Engineer: The target is a DUF3942 domain-containing protein from Bacillaceae.

Target sequence: MDRKEIADKIRQSVIDKDKELIVDTIDKLKDSIARFYIHDVALKAKYPELSWKITTEPEGIKFNYKNTSLIVLLNQEDYKITVSKKTADDETVLDEIVANNGKLTCHDGEFNIDEVDDYLAKCFATLLD

Starting minibinder: SKKEIKRAARKAAFKNYRDNKGKLKMDSEREARLGAYYVIEGLGEAASEGEPLTVDELFDDDDPDLADDLKDAGISRKEKRAIKKAAKKLE

Structure prediction before any mutation:
Amino acid sequence: MDRKEIADKIRQSVIDKDKELIVDTIDKLKDSIARFYIHDVALKAKYPELSWKITTEPEGIKFNYKNTSLIVLLNQEDYKITVSKKTADDETVLDEIVANNGKLTCHDGEFNIDEVDDYLAKCFATLLD
Amino acid sequence: SKKEIKRAARKAAFKNYRDNKGKLKMDSEREARLGAYYVIEGLGEAASEGEPLTVDELFDDDDPDLADDLKDAGISRKEKRAIKKAAKKLE
């Protein structure tokens, strides 16, 4: 194995670990939104206007209240997670999450799962007043 | 009755799992988690003005109707155990 082959294998290993990190991250995002639905909304409020849906192609989750949805999708071609707010005819990207060299980044810098609170607020805070 | 409403919600949850599971084999935690999401999704879609079912109520082994509801939905004992475990982690 020559130096170029060694470098290519190391590079591929880093890429593979970044893919694993983003797959773990979509799982954590789905868990966080599912727990919010189960514990913080469905158990405390009887809202027939609430729904959610798990998707697999693309992989993700949609959480809906009235006419507004929080949509979190993994693009399996580029391993980018897109976080969107969708209303009747409008869809706005709230964030994009990628993994590079073992680090998760989003629009505001380093991604942390606590960003889900901000996504929920951006989608639903004005509907709750 | 309250018991009939809860059983209908369970059946809807199991139907949603059956309808969406495709080729899941419950051979990994990711597959079990996906199964749990489908069940929970179905509970939310079947929700009425009543209180939603807990995971313990959904898989209540003391309920004599549970085995029939699982069989009707084609949910194996392996699938039941995997889904229950994953759903408990979400609670």

Analyst: All structures and binding changes here are computed predictions of each variant's interface, not measurements.

Engineer: What does L34G+Y37E do to the binder?

Analyst: L34 rests on target I54 and T56, while Y37 lies against target K30, A34, W52 and I54 and hydrogen-bonds to D31. The design ranks lower, with no reliable pose. Both swaps remove bulk from a largely nonpolar patch, which probably leaves it poorly covered.

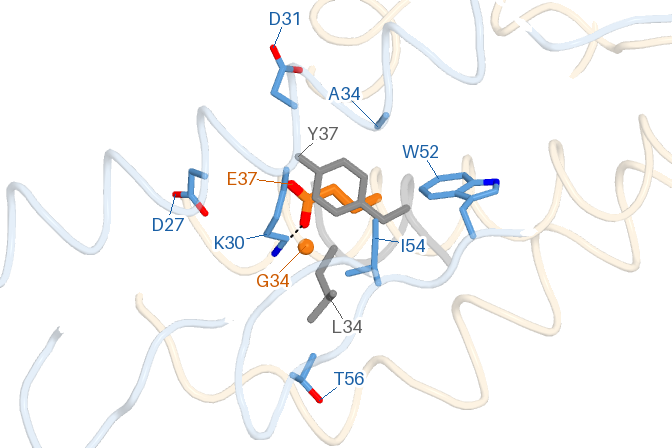
Binder L34G+Y37E near target W52, I54 and T56, with old side chains gray, new ones orange and target residues blue. Throughout, dashed lines are the polar contacts of just the one model drawn; only those that persist from model to model count as bonds in the text.

Engineer: And G44L+L90S, again from the start?

Analyst: Binder G44 grazes target Y37. L90 touches target D31 and makes backbone hydrogen bonds to R35 and H39. This is a predicted loss, and the binder's placement is uncertain. Leucine may crowd position 44, or serine may give up useful packing at 90.

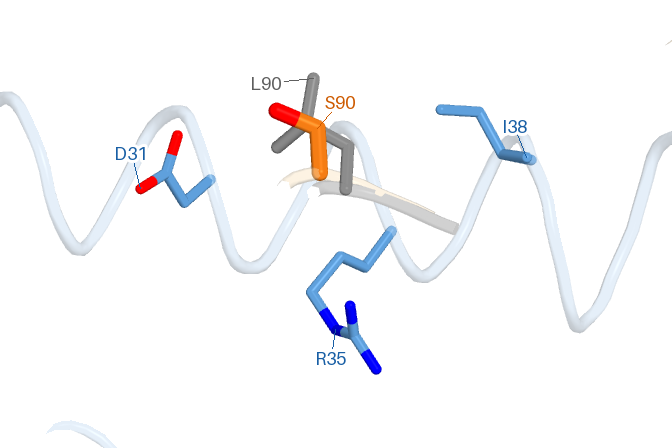
Binder L90S, overlaid on the earlier pose, beside target D31, R35 and I38.

Engineer: How about Y37I+P52G?

Analyst: Besides that tyrosine over target W52 and I54, this replaces a loop proline touching target A42. The modelled interaction gets weaker, leaving no dependable contacts to read. Isoleucine cannot make tyrosine's hydrogen bonds, and glycine may loosen the loop.

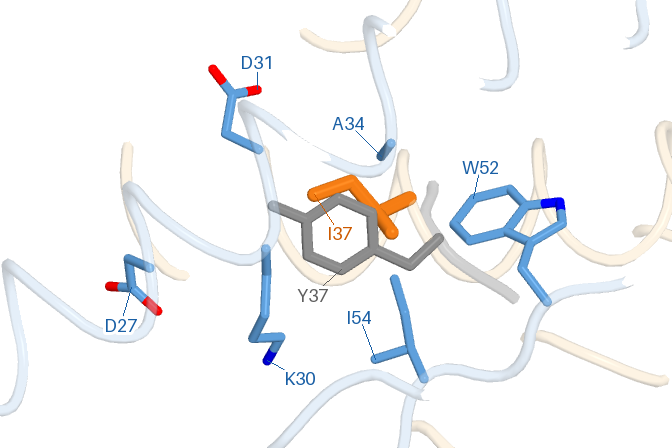
Binder Y37I near target D31, W52 and I54.

Engineer: What happens with R30Y+L90S?

Analyst: Binder R30 touches target V23 and forms salt bridges with D27 and E59, and L90 sits against target D31. The pair ranks lower and has no convincing pose. Losing the salt bridges is a plausible cause, though the serine could also contribute.

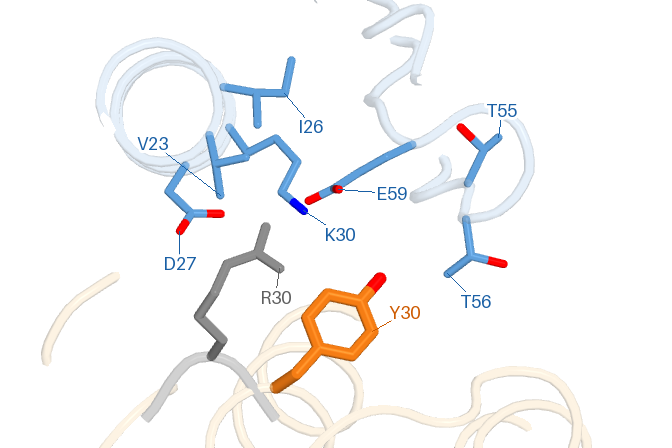
Binder R30Y, overlaid on the earlier pose, near target V23, D27 and E59.

Engineer: What about L34D+E41D?

Analyst: L34 covers target I54 and T56, while E41 lies along target W52 and K53 and hydrogen-bonds to the I54 backbone. The result is a predicted gain, so this becomes the template, the design that later swaps build on.

In a shifted pose, D34 touches target I54 and forms a salt bridge with K30, despite the nearby negative E59. D41 meets target Y37, I38 and W52, and binder N16 gains a hydrogen bond to target K46. The new charge pair may help, but neither swap is isolated.

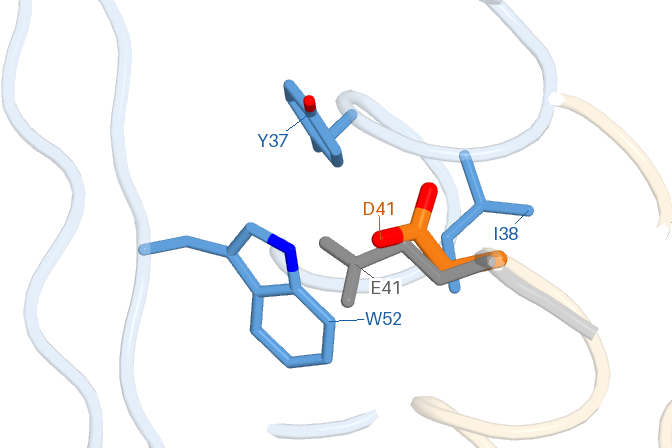
Binder E41D near target Y37, I38 and W52, with the old binder overlaid on the new pose.

Engineer: On that template, how does Y38N+E45S fare?

Analyst: Binder Y38 contacts target W52 and hydrogen-bonds to the I54 backbone, and E45 pairs with target K46. The predicted loss is large, with no trustworthy pose. Giving up an aromatic contact and a salt bridge together probably costs more than short polar side chains can recover.

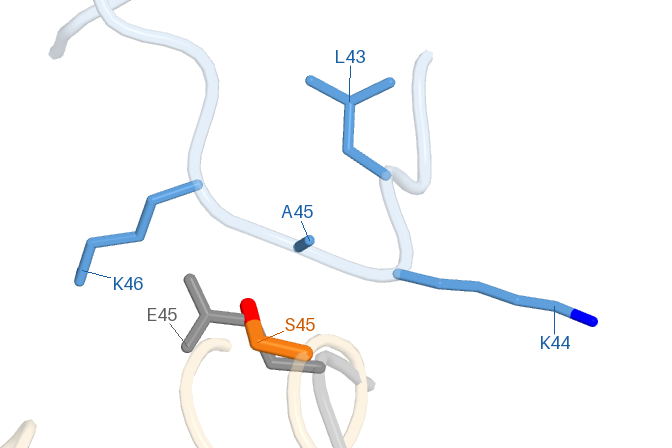
Binder E45S, overlaid on the earlier pose, near target K44 and K46.

Engineer: And R30E+I40D?

Analyst: R30 still bridges target D27 and E59, whereas I40 only brushes target I38 and H39. This design ranks far lower and cannot be placed with confidence. Glutamate would face two acids, so repulsion is likely, and aspartate may be costly beside nonpolar target I38.

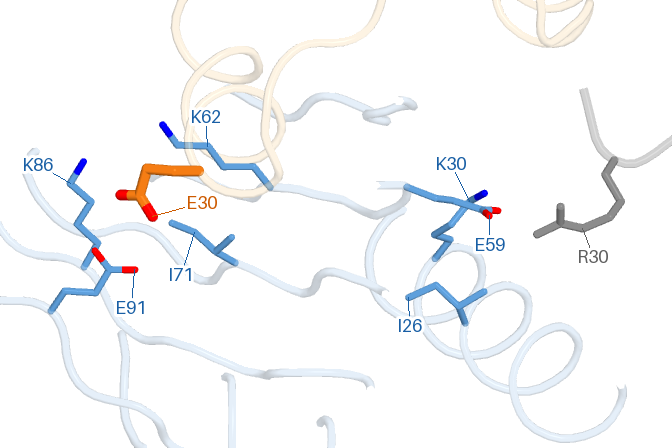
Binder R30E, overlaid on the earlier pose, near target I26, K30 and E59.

Engineer: What comes of Y38L+D41M?

Analyst: Both old residues touch target W52. Y38 also bonds to the target I54 backbone, and D41 meets target Y37 and I38. The modelled interaction weakens. The binder shifts, putting L38 on target I54 and M41 on target W52 and K53. Losing the tyrosine's hydrogen bond, along with contacts to target K46, may outweigh that packing.

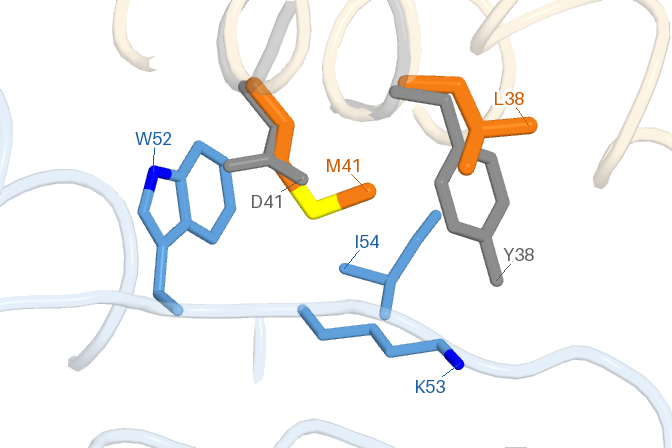
Binder Y38L+D41M near target W52, K53 and I54, with the old binder overlaid on the new pose.

Engineer: How does Y37R+E45Q compare?

Analyst: Binder Y37 hydrogen-bonds to target D31 and lies against A34, I38 and W52, while E45 pairs with target K46. It ranks below the template. R37 forms a salt bridge with target D31 but sits close to positive K30, and Q45 merely skims target Y37. Binder R30 also loses its bridge to target D27, so the charge trade looks unfavorable.

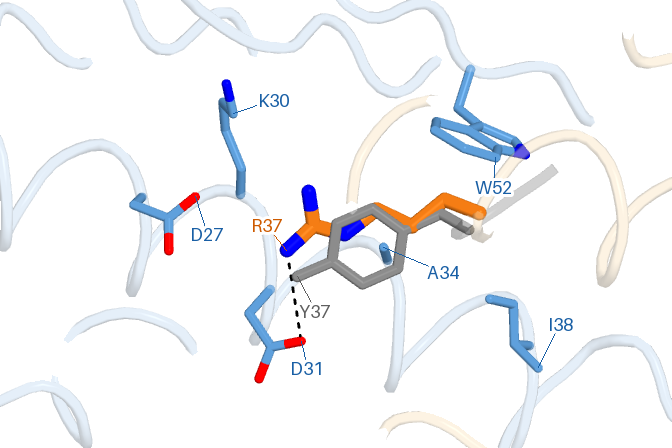
Binder Y37R among target K30, D31, A34 and W52.

Engineer: What about Y37L+G42A?

Analyst: The tyrosine spans target D31, A34, I38 and W52, and G42 has no consistent partner. The modelled interaction gets stronger, making this the new template.

L37 settles against target K30, W52 and I54, and the pose moves so that binder N20, K23 and L24 reach target T56. Leucine may fit this patch better. A42 makes no steady contact but could stabilize the helix, so the credit is unresolved.

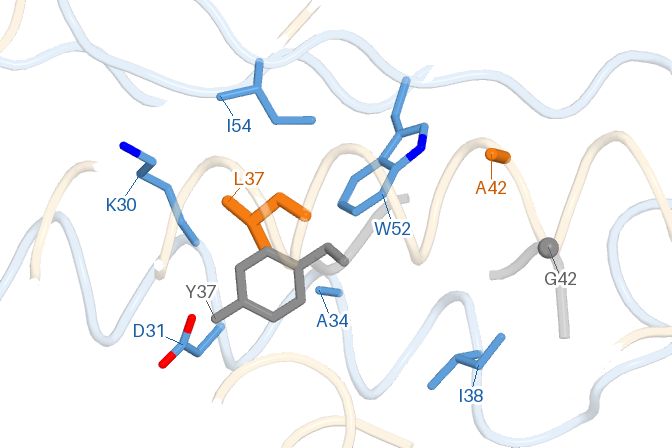
Binder Y37L+G42A with target K30, W52 and I54.

Engineer: From there, what does R30W+L90V do?

Analyst: R30 holds its salt bridges to target D27 and E59, and L90 now leans on target D31, A34 and R35. There is a large predicted loss, without a reliable pose. Tryptophan cannot replace the charge pairs, and valine may be too short to keep leucine's contacts.

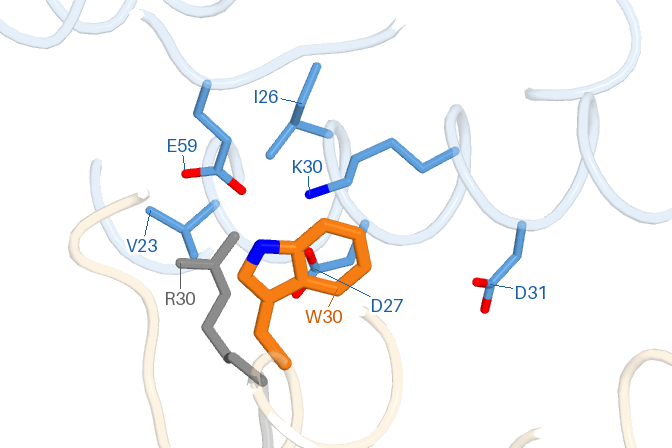
Binder R30W, overlaid on the earlier pose, near target V23, D27 and E59.

Engineer: And R33H+D34W?

Analyst: Binder R33 touches target D27 and pairs with D31. D34 pairs with target K30, close to negative D27. The design ranks much lower. After a shift, H33 hydrogen-bonds to target D31, while W34 bonds to target D27 and covers K30, W52 and I54. Both original salt bridges disappear, as does the one from binder R30 to target E59. The added packing apparently cannot compensate.

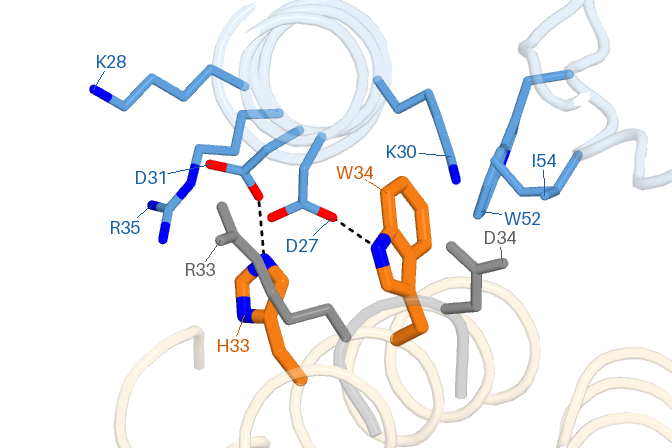
Binder R33H+D34W near target D27, K30, D31 and W52.

Engineer: Where does L37D+D41E land?

Analyst: L37 sits against target K30, W52 and I54, and D41 both touches and hydrogen-bonds to target W52. The modelled interaction is far weaker, and the pose is uncertain. Placing an acid on the nonpolar patch is the likelier problem, since the starting design accommodates glutamate at 41.

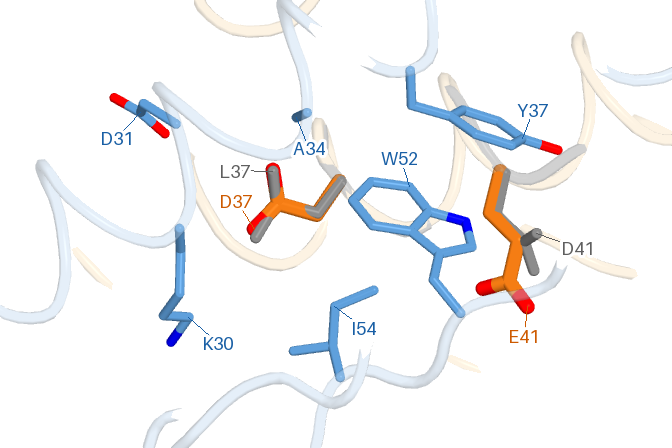
Binder L37D+D41E, overlaid on the earlier pose, near target K30, W52 and I54.

Engineer: What about L37I+D41A at the same positions?

Analyst: Again, both old residues contact target W52, the aspartate with a hydrogen bond. This gives a predicted loss. I37 keeps leucine's partners and adds target A34, while A41 touches target W52 without the bond. That missing bond may matter, as may isoleucine's branching near the backbone, which suits helices less well.

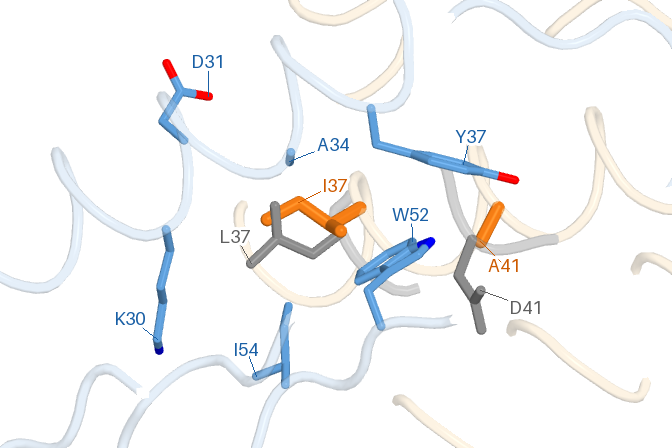
Binder L37I+D41A beside target A34, W52 and I54.

Engineer: How does L43Y+L90N do?

Analyst: L43 has no lasting contact, and L90 lies against target D31, A34 and R35. It ranks lower. Y43 finds no steady partner either, and N90 trades the packing for a backbone hydrogen bond to target R35. The pose shifts, taking binder N20 and K23 off target T56. Those packing losses may explain the drop.

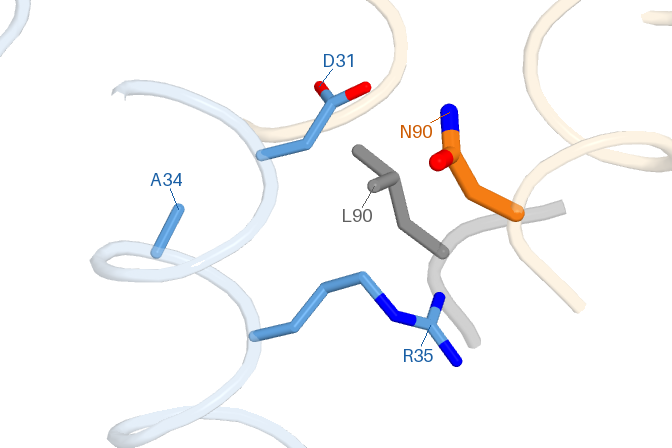
Binder L90N near target D31, A34 and R35.

Engineer: And L37I+A47S?

Analyst: L37 contacts target K30, W52 and I54, while A47 just grazes target V41 and A45. The modelled interaction comes out weaker. In a shifted pose, I37 exchanges target K30 for A34, and S47 has no stable contact. Binder D41 loses its hydrogen bond to target W52, and binder N20 and K23 leave target T56. Isoleucine may seat the helix differently, though the serine could share responsibility.

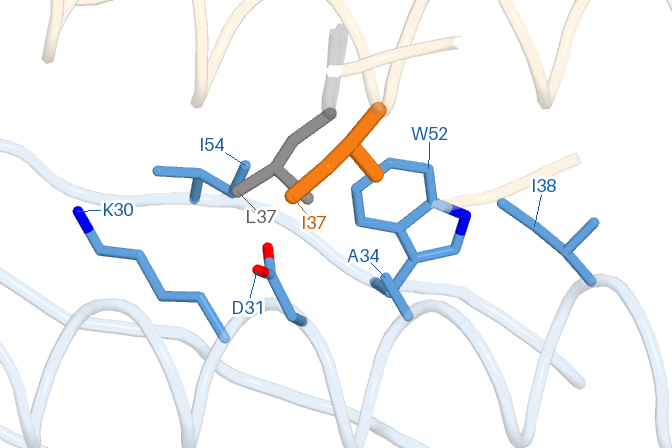
Binder L37I with target K30, A34, W52 and I54.

Engineer: What does D41Q+L43I give?

Analyst: D41 touches and hydrogen-bonds to target W52, and L43 has no regular partner. The predicted gain is large, and this becomes the template.

Q41 stays against target W52 and now bonds to its backbone, while I43 reaches target I38. Binder R33 adds a salt bridge to target D24, and binder K89 a backbone hydrogen bond to target R35. Glutamine's longer, neutral side chain and the new nonpolar contact could both help, but their effects cannot be separated.

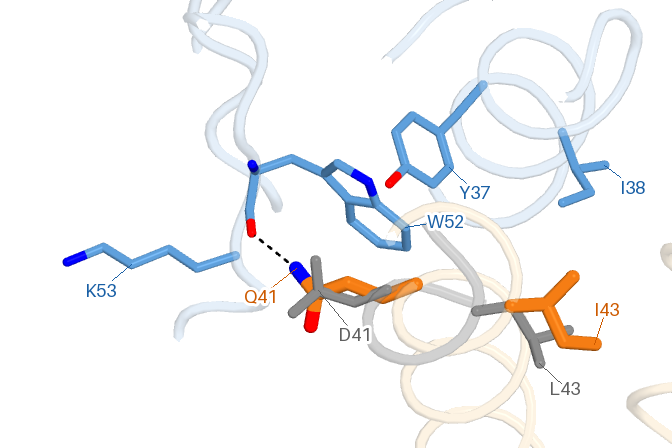
Binder D41Q+L43I near target Y37, I38 and W52.

Engineer: Which design is best overall?

Analyst: That one, carrying L34D+Y37L+E41Q+G42A+L43I relative to the start. It ranks far higher than the starting binder, and its interface is confidently predicted.

Final sequence: SKKEIKRAARKAAFKNYRDNKGKLKMDSEREARDGALYVIQAIGEAASEGEPLTVDELFDDDDPDLADDLKDAGISRKEKRAIKKAAKKLE

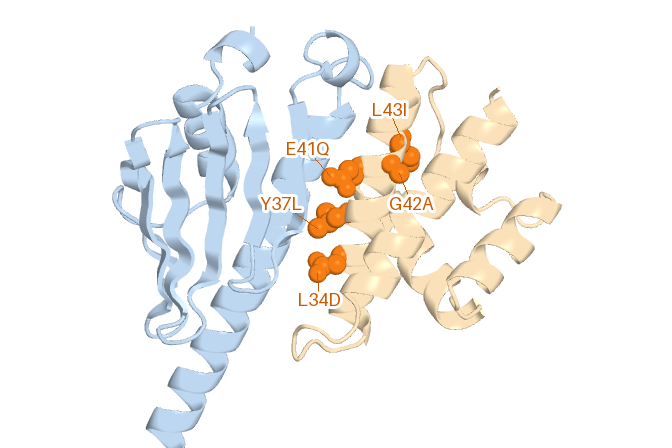
The final complex, with the target pale blue, the binder pale orange and side chains that differ from the start as orange spheres.

Engineer: So what does this target want from a binder?

Analyst: The predictions favor a helix that matches a charged patch and a neighboring nonpolar one. On the charged side, that means binder R30 against target D27 and E59, binder R33 against target D24, D27 and D31, and binder D34 against target K30.

On the nonpolar side, they favor binder L37 over target W52 and I54, binder Y38 on target I54, and isoleucines at 40 and 43 against target I38. Binder Q41 adds a hydrogen bond to the target W52 backbone. Outside that helix, binder L24 rests on target T56 and E59, while binder K89 and L90 engage target R35.

The predictions argue against replacing the binder's arginines, putting a charge at 37 or an acid at 40, placing tryptophan at 34, or shrinking 38 or 90. Even isoleucine at 37 appears only in designs that rank lower. Because every swap comes paired with another, these preferences for single positions remain inferences.